# Fitting a nanobody to an actinomycete carrier domain

How does a binder grip a surface that is both oily and acidic? The target here, a carrier domain-containing protein from Actinomycetes, mixes leucine, isoleucine and methionine with aspartate and glutamate along its helices and loops. Covering hydrocarbon is generally favorable, but stripping water from a neighboring carboxylate costs energy unless a polar partner takes its place.

Target sequence: MTLFDEVFRVLVAMLDEDVADRRDELSASTPLQSLGMDSMKYINLLLSLEDIIGKELDEVAEHIDLAEITTVGDLVALVERLRAL

Starting nanobody: EVQLVESGGGLVQAGGSLRLSCAASGFTVSSVLMGWYRQAPGKQRVVVASIERDGSTEYANSVKGRFTISRDNAKNTVYLQMNSLKPEDTAVYYCARIATRGTRLIYSWGQGTQVTVSS

Computed backbone of the complex, before any changes:
């Protein structure tokens, strides 16, 4: 299972049911905003990824640049970078 | 020095109410996004309520209509009013500050306060 697959599973699990039903249409280029992400869902997503990252969010928060995380692929790249810290 | 101190947790029967307090120091609660998070045993910490700088609020679906986040800027304190409590609300509740420096995330939380809802 790839890192993309692991992150994608977490993301889909938190989407509204009608969005999650169309998961086959999602890709690395999909904008996160198109998935109904609000500030609360963003923070929940980052918290849910702690186990994959292997670090607590507050340990790595200063390394997260929100302007660089606009697509699903950007999210996966962030997780990969945070794991390597 | 940023500090967040949660209080007000305890044991309560299902259907009961609790009010959590988060006393903040080292920053102004109205200047950042504030949130209440909870972590049930063996589960991930999740957001249950948030209050924006402008005072607008957001809630998780599981708590809408039962929980209310608010703040008292004069006391630099954020509250979570929890009504109609259910056993599934049992968790450690954390107050969190979410801010940015430029586009970079700054995230801090306190030590937590235990809420236990018995049936």

Nothing was measured in a laboratory: all structures and outcomes were computed. Each mutant was built on and compared with the best design so far, called the reference, beginning with the starting nanobody. Residues are numbered sequentially along each chain, without an antibody numbering scheme.

## E58V/T100W

With E58V/T100W engineered into the binder, the target was predicted to find it a looser partner. The substitutions removed a charge from CDR2 and added a large ring to CDR3. Neither the starting nanobody nor this mutant could be placed reliably on the target, so no contacts explained the loss. The starting sequence remained the reference.

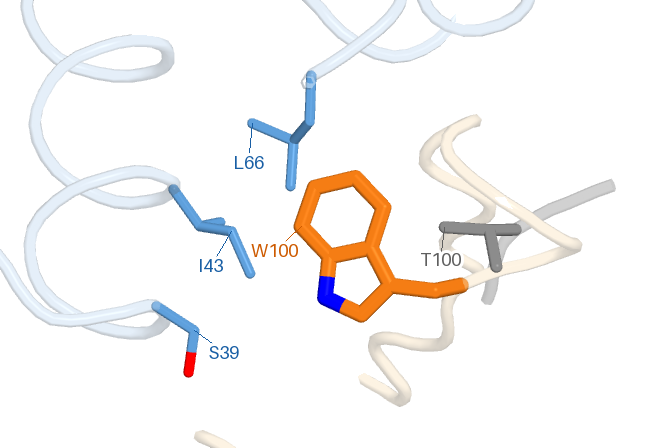
T100W with target Ser39, Ile43 and Leu66, showing the old side chain in gray, the new one in orange and target residues in blue. Dashes in these pictures mark polar contacts in a single prediction; the text follows the consensus of the predictions, so the two can differ.

## S50V/I98W

For S50V/I98W, the predicted outcome was a gain of affinity. A credible binding mode emerged, with Val50 in CDR2 against target Met40 and Trp98 in CDR3 against target Ile43, Leu46 and Leu57. Both substitutions plausibly supplied nonpolar surface to match these helical residues, although their contributions could not be separated. The pair became the reference.

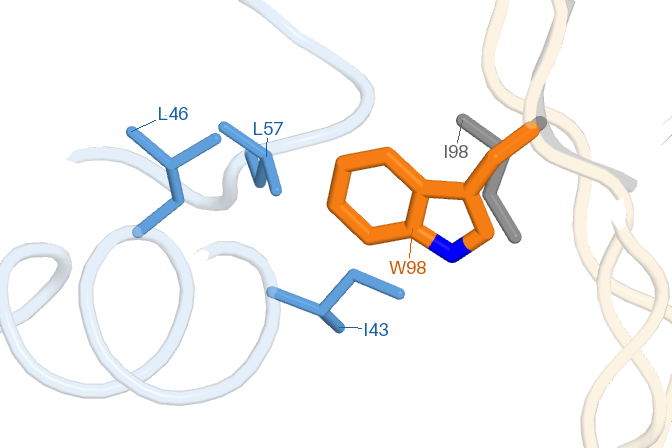
I98W with target Ile43, Leu46 and Leu57.

## L33V/R104E

The sequence containing L33V/R104E was predicted to bind more loosely. In the reference, Leu33 in CDR1 rested on target Ile43 and Arg104 in CDR3 on target Asp65, but the mutant had no dependable placement. Shortening the leucine or putting an acid beside an aspartate could each have hurt. Neither substitution was kept.

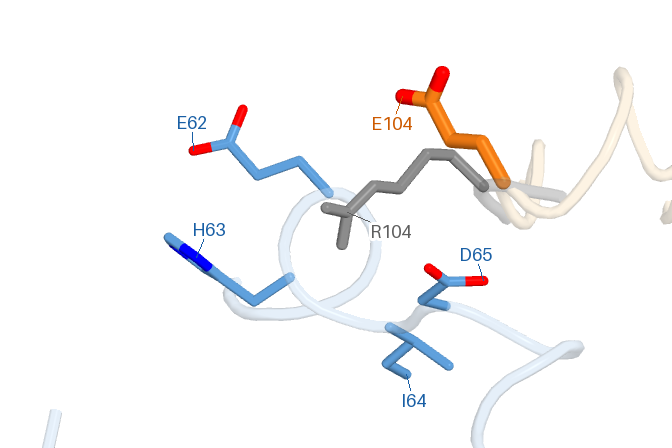
R104E with target Glu62, His63, Ile64 and Asp65.

## R104Y

The call for R104Y was that predicted binding went up. Arginine had lain against target Asp65 without a salt bridge, whereas tyrosine spread across target His63, Ile64 and Asp65. A broad ring apparently suited this stretch better than a flexible cation, even though binder Trp98 lost contact with target Leu57. Tyr104 was carried forward.

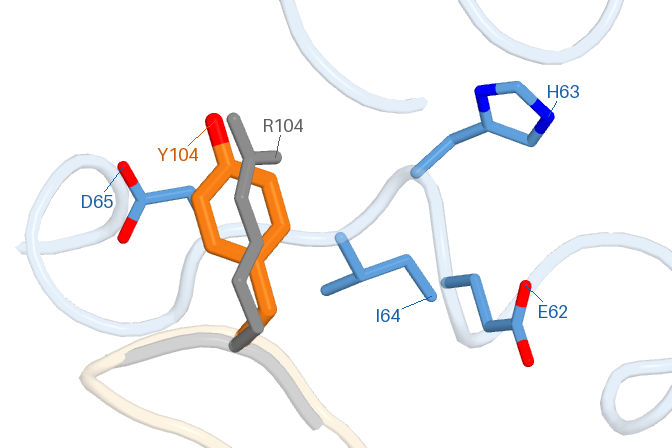
R104Y with target Glu62, His63, Ile64 and Asp65.

## T103L

The computed outcome of T103L for target engagement was a large loss. Thr103 in CDR3 had hydrogen-bonded to target Asp65, paired backbone to backbone with target Leu66 and leaned on target Ala67. With leucine, the binding mode became uncertain. Losing the hydroxyl and adding bulk probably both mattered, and threonine stayed.

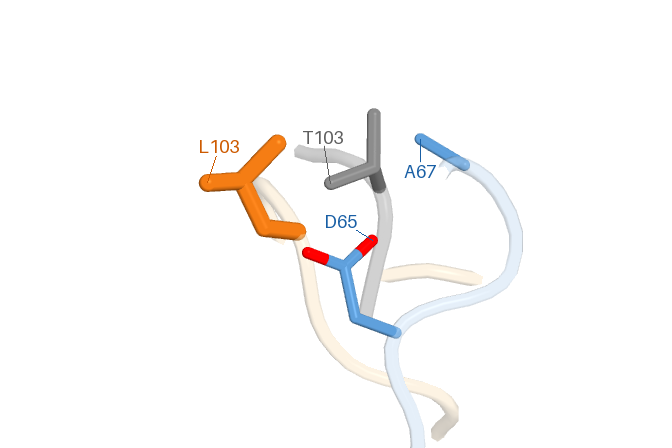
T103L with target Asp65 and Ala67.

## Y107F

Introducing Y107F made the nanobody a tighter predicted partner. Both rings at this CDR3 position sat against target Leu57 and Asp58. Elsewhere, binder Arg45 gained a salt bridge to target Glu56, and binder Trp98 reached target Leu66. Removing the hydroxyl may have let the interface settle differently. This mutant became the reference.

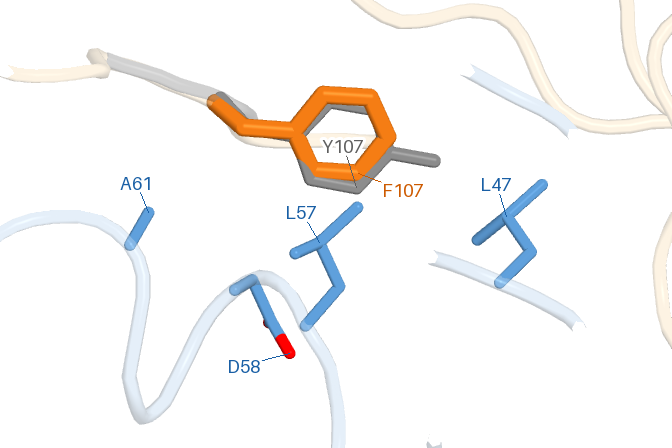
Y107F with target Leu47, Leu57, Asp58 and Ala61.

## V50T

For V50T, the prediction was essentially no change in affinity. Threonine resembles valine in shape but swaps a methyl for a hydroxyl, and it only grazed target Met40 where valine had made firm contact. Close packing here therefore seemed dispensable in this background. The reference kept Val50.

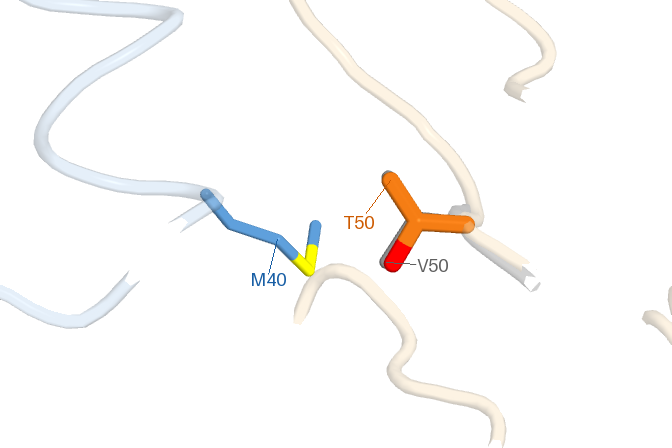
V50T with target Met40.

## F107V

The sequence containing F107V bound more loosely in the model. Phenylalanine had covered target Leu57 and Asp58, while valine merely brushed Asp58 and Ala61, suggesting it was too short. Binder Trp98 traded target Leu66 for Leu57, and binder Leu33 picked up target Ile43, but these shifts did not compensate. Phe107 stayed.

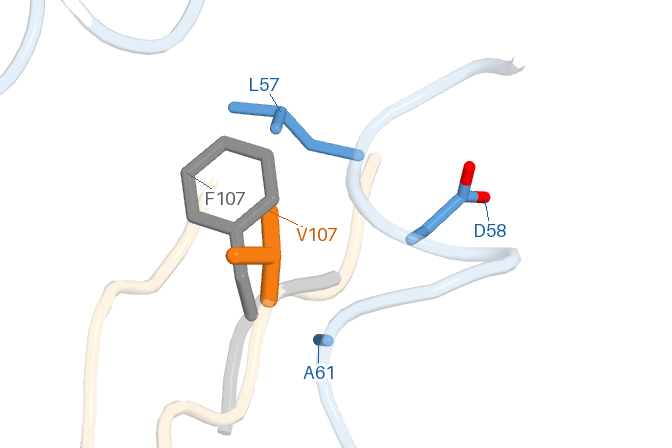
F107V with target Leu57, Asp58 and Ala61.

## Y59R

For Y59R, predicted binding was about flat. Tyrosine and arginine at this CDR2 position both made only glancing contact with target Met40. That marginal role probably explained why exchanging a ring for a charge mattered so little. The reference was unchanged.

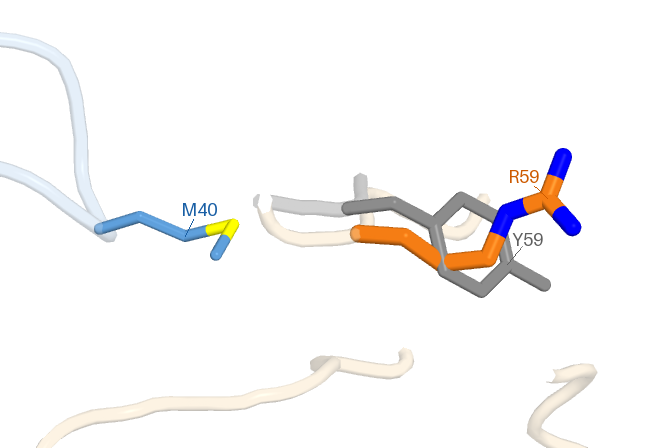
Y59R with target Met40.

## F107A

The modelled effect of F107A on engagement was a large loss. Like valine, alanine gave up the ring's packing against target Leu57 and Asp58 and only skimmed Asp58 and Ala61. Binder Trp98 again exchanged target Leu66 for Leu57. The decline from phenylalanine to valine to alanine suggested a need for nonpolar bulk, and the ring was retained.

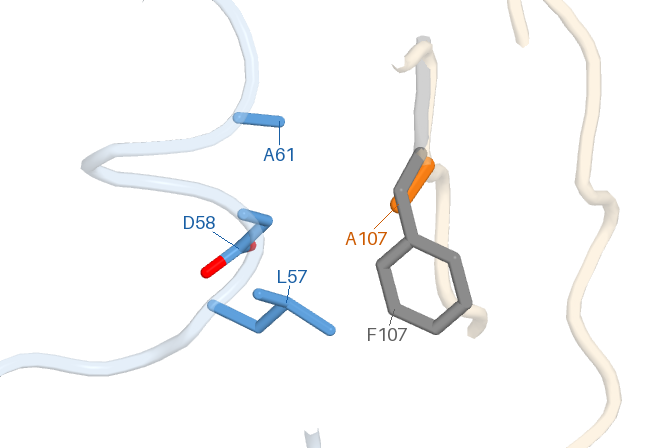
F107A with target Leu57, Asp58 and Ala61.

## Y59F/L105I

With Y59F/L105I built in, the target was expected to find the binder a far looser partner. Binder residue 59 still grazed target Met40. Ile105 in CDR3 preserved leucine's contacts with target Ala61, Ile64 and Leu66, including the backbone hydrogen bond to Ile64, although binder Trp98 lost target Leu66.

These contacts did little to explain so large a drop. Isoleucine branches closer to the backbone and may have strained the loop, but neither substitution was tested alone. Both were discarded.

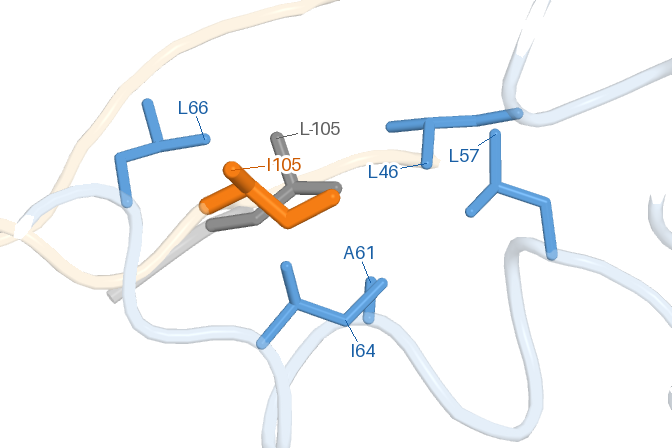
L105I with target Leu46, Leu57, Ala61, Ile64 and Leu66.

## E58W

The predicted result of E58W was a large loss of affinity. Glu58 in CDR2 had touched target Met40 while sitting near the like charge of target Asp38. Tryptophan removed that apparent repulsion and kept the methionine contact, yet binder Leu105 lost target Leu66. The bulky ring may have disturbed the fit, though the contacts left the cause unclear. Glu58 stayed.

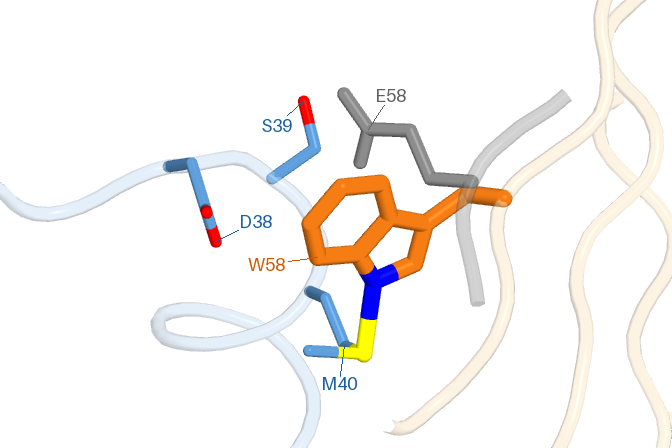
E58W with target Asp38, Ser39 and Met40.

## T103A/L105V

The sequence containing T103A/L105V was computed to bind far more loosely. Binder Ala103 kept the backbone bond to target Leu66 but lost the hydrogen bond to target Asp65, while Val105 retained leucine's partners. Binder Trp98 and Tyr104 let go of target Leu66 and His63, respectively, and binder Leu33 gained target Ile43. The missing hydroxyl, the shorter valine or both could have been responsible. The pair was dropped.

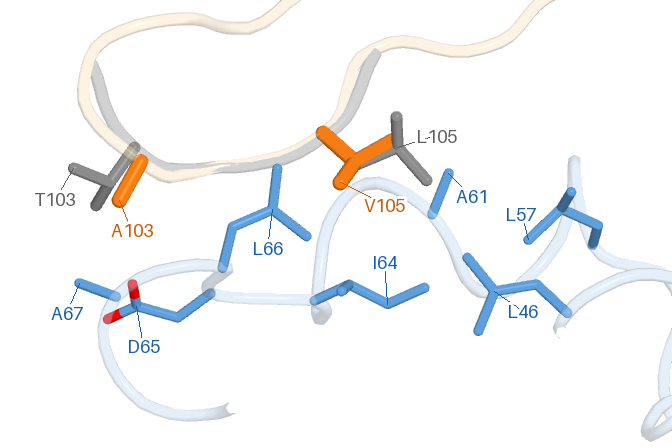
T103A/L105V with target Leu57, Ala61, Ile64, Asp65, Leu66 and Ala67.

## T103G/Y104R

The call for T103G/Y104R was that predicted binding fell sharply. Binder Gly103 held only the backbone bond to target Leu66, losing Asp65 and Ala67. Binder Arg104 touched target Asp65 but not His63 or Ile64, and binder Leu105 lost target Leu66. Arginine had already fared worse than tyrosine here, and glycine's flexibility may have added to the cost. The reference stood.

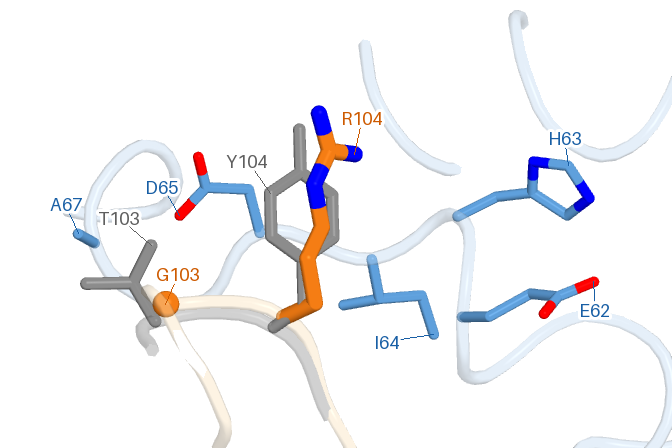
T103G/Y104R with target Glu62, His63, Ile64, Asp65 and Ala67.

## W98F

The outcome of W98F for modelled engagement was a large loss. Tryptophan had spanned target Ile43, Leu46 and Leu66, whereas phenylalanine reached only Ile43. Other contacts rearranged too: binder Arg45 moved its salt bridge from target Glu56 to Glu50, binder Leu105 traded target Leu66 for Leu57, and binder Trp109 lost target Leu47. The smaller ring seemed unable to fill the site, so Trp98 was kept.

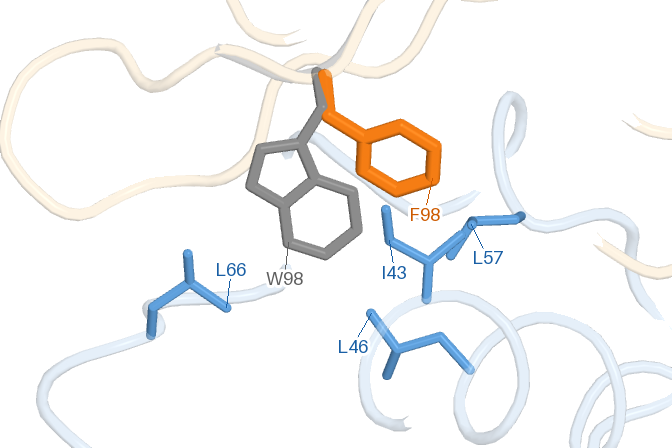
W98F with target Ile43, Leu46, Leu57 and Leu66.

## T103N

Engineering in T103N gave the target a looser predicted partner. Asparagine preserved the backbone bond to target Leu66 and the contact with Ala67, but not the hydrogen bond to Asp65. Polarity alone was apparently insufficient without the placement that threonine gave its hydroxyl. Thr103 remained.

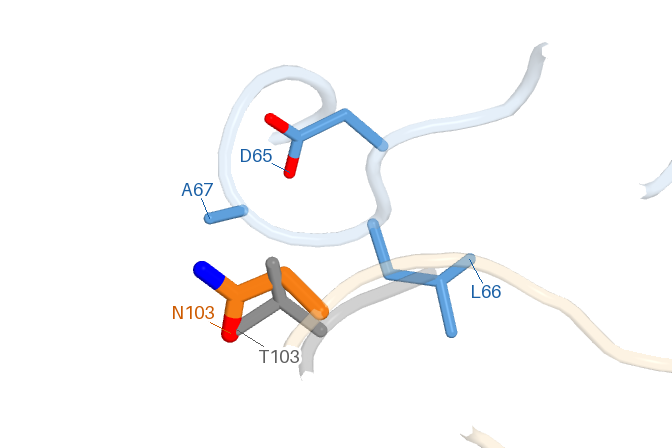
T103N with target Asp65, Leu66 and Ala67.

## A99G/S108D

For A99G/S108D, the computed outcome was a gain of affinity. In CDR3, residue 99 had no persistent target contact before or after, and Asp108 gave up serine's faint touch on target Asp58. The new packing appeared elsewhere, between binder Val47 and target Ile43 and between binder Leu105 and target Leu57. An indirect effect on loop shape was plausible, though neither substitution could be credited alone. Both were kept.

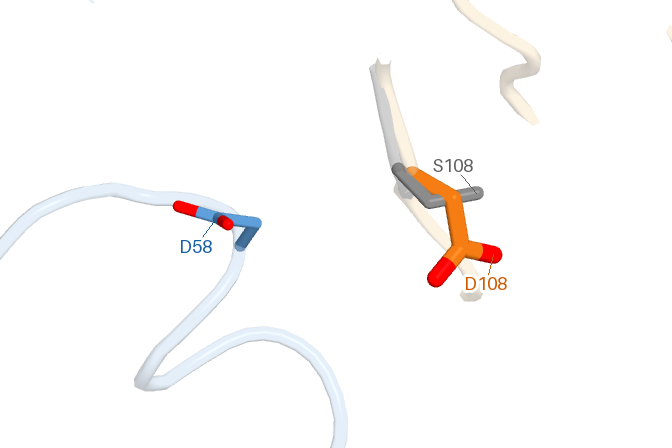
S108D with target Asp58.

## The design carrying S50V/I98W/A99G/R104Y/Y107F/S108D

This combination was the best overall, with a confidently modelled interface and far better predicted binding than the start.

Final nanobody: EVQLVESGGGLVQAGGSLRLSCAASGFTVSSVLMGWYRQAPGKQRVVVAVIERDGSTEYANSVKGRFTISRDNAKNTVYLQMNSLKPEDTAVYYCARWGTRGTYLIFDWGQGTQVTVSS

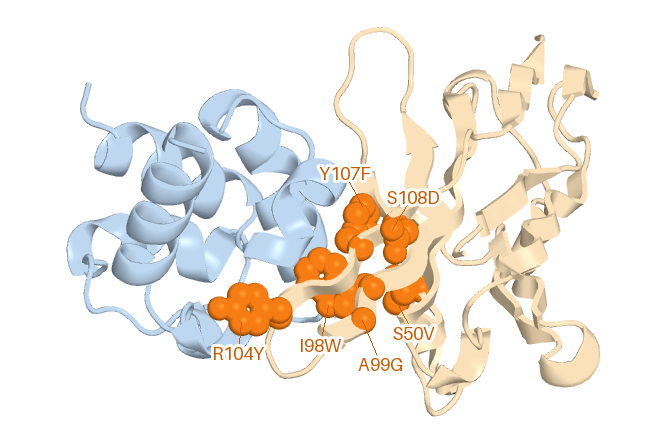
The whole final complex, with the target in pale blue, the binder in pale orange and side chains that differ from the start as orange spheres.

## What this target wants from a binder

The predictions favored an interface built around CDR3. They preferred tryptophan at binder position 98, against target Tyr42, Ile43, Leu46 and Leu66, and phenylalanine at binder position 107, over target Leu57 and Asp58. Along the neighboring target loop, they favored the binder's Thr103 for its hydrogen bond to target Asp65, Tyr104 for its broad ring, and probably Leu105, which was only replaced alongside other substitutions. Binder residues 103 and 105 also paired their backbones with the target's, and Gly99 with Asp108 seemed to help indirectly.

Around this core, the nanobody's Leu33, Tyr37, Val47 and Val50 covered the patch formed by target Met40, Ile43 and Leu47. Its Gln44, Arg45 and Glu52 supplied polar partners for target Ser48, Glu56 and Ser39, respectively. Binder positions 50 and 59 each tolerated a more polar residue.

The predictions argued against shrinking the binder's rings at 98 or 107, replacing Thr103, or putting tryptophan at 58. They favored large nonpolar side chains specifically where CDR3 met the target's oily surface, together with a small, well-placed hydrogen bond donor beside the loop aspartate.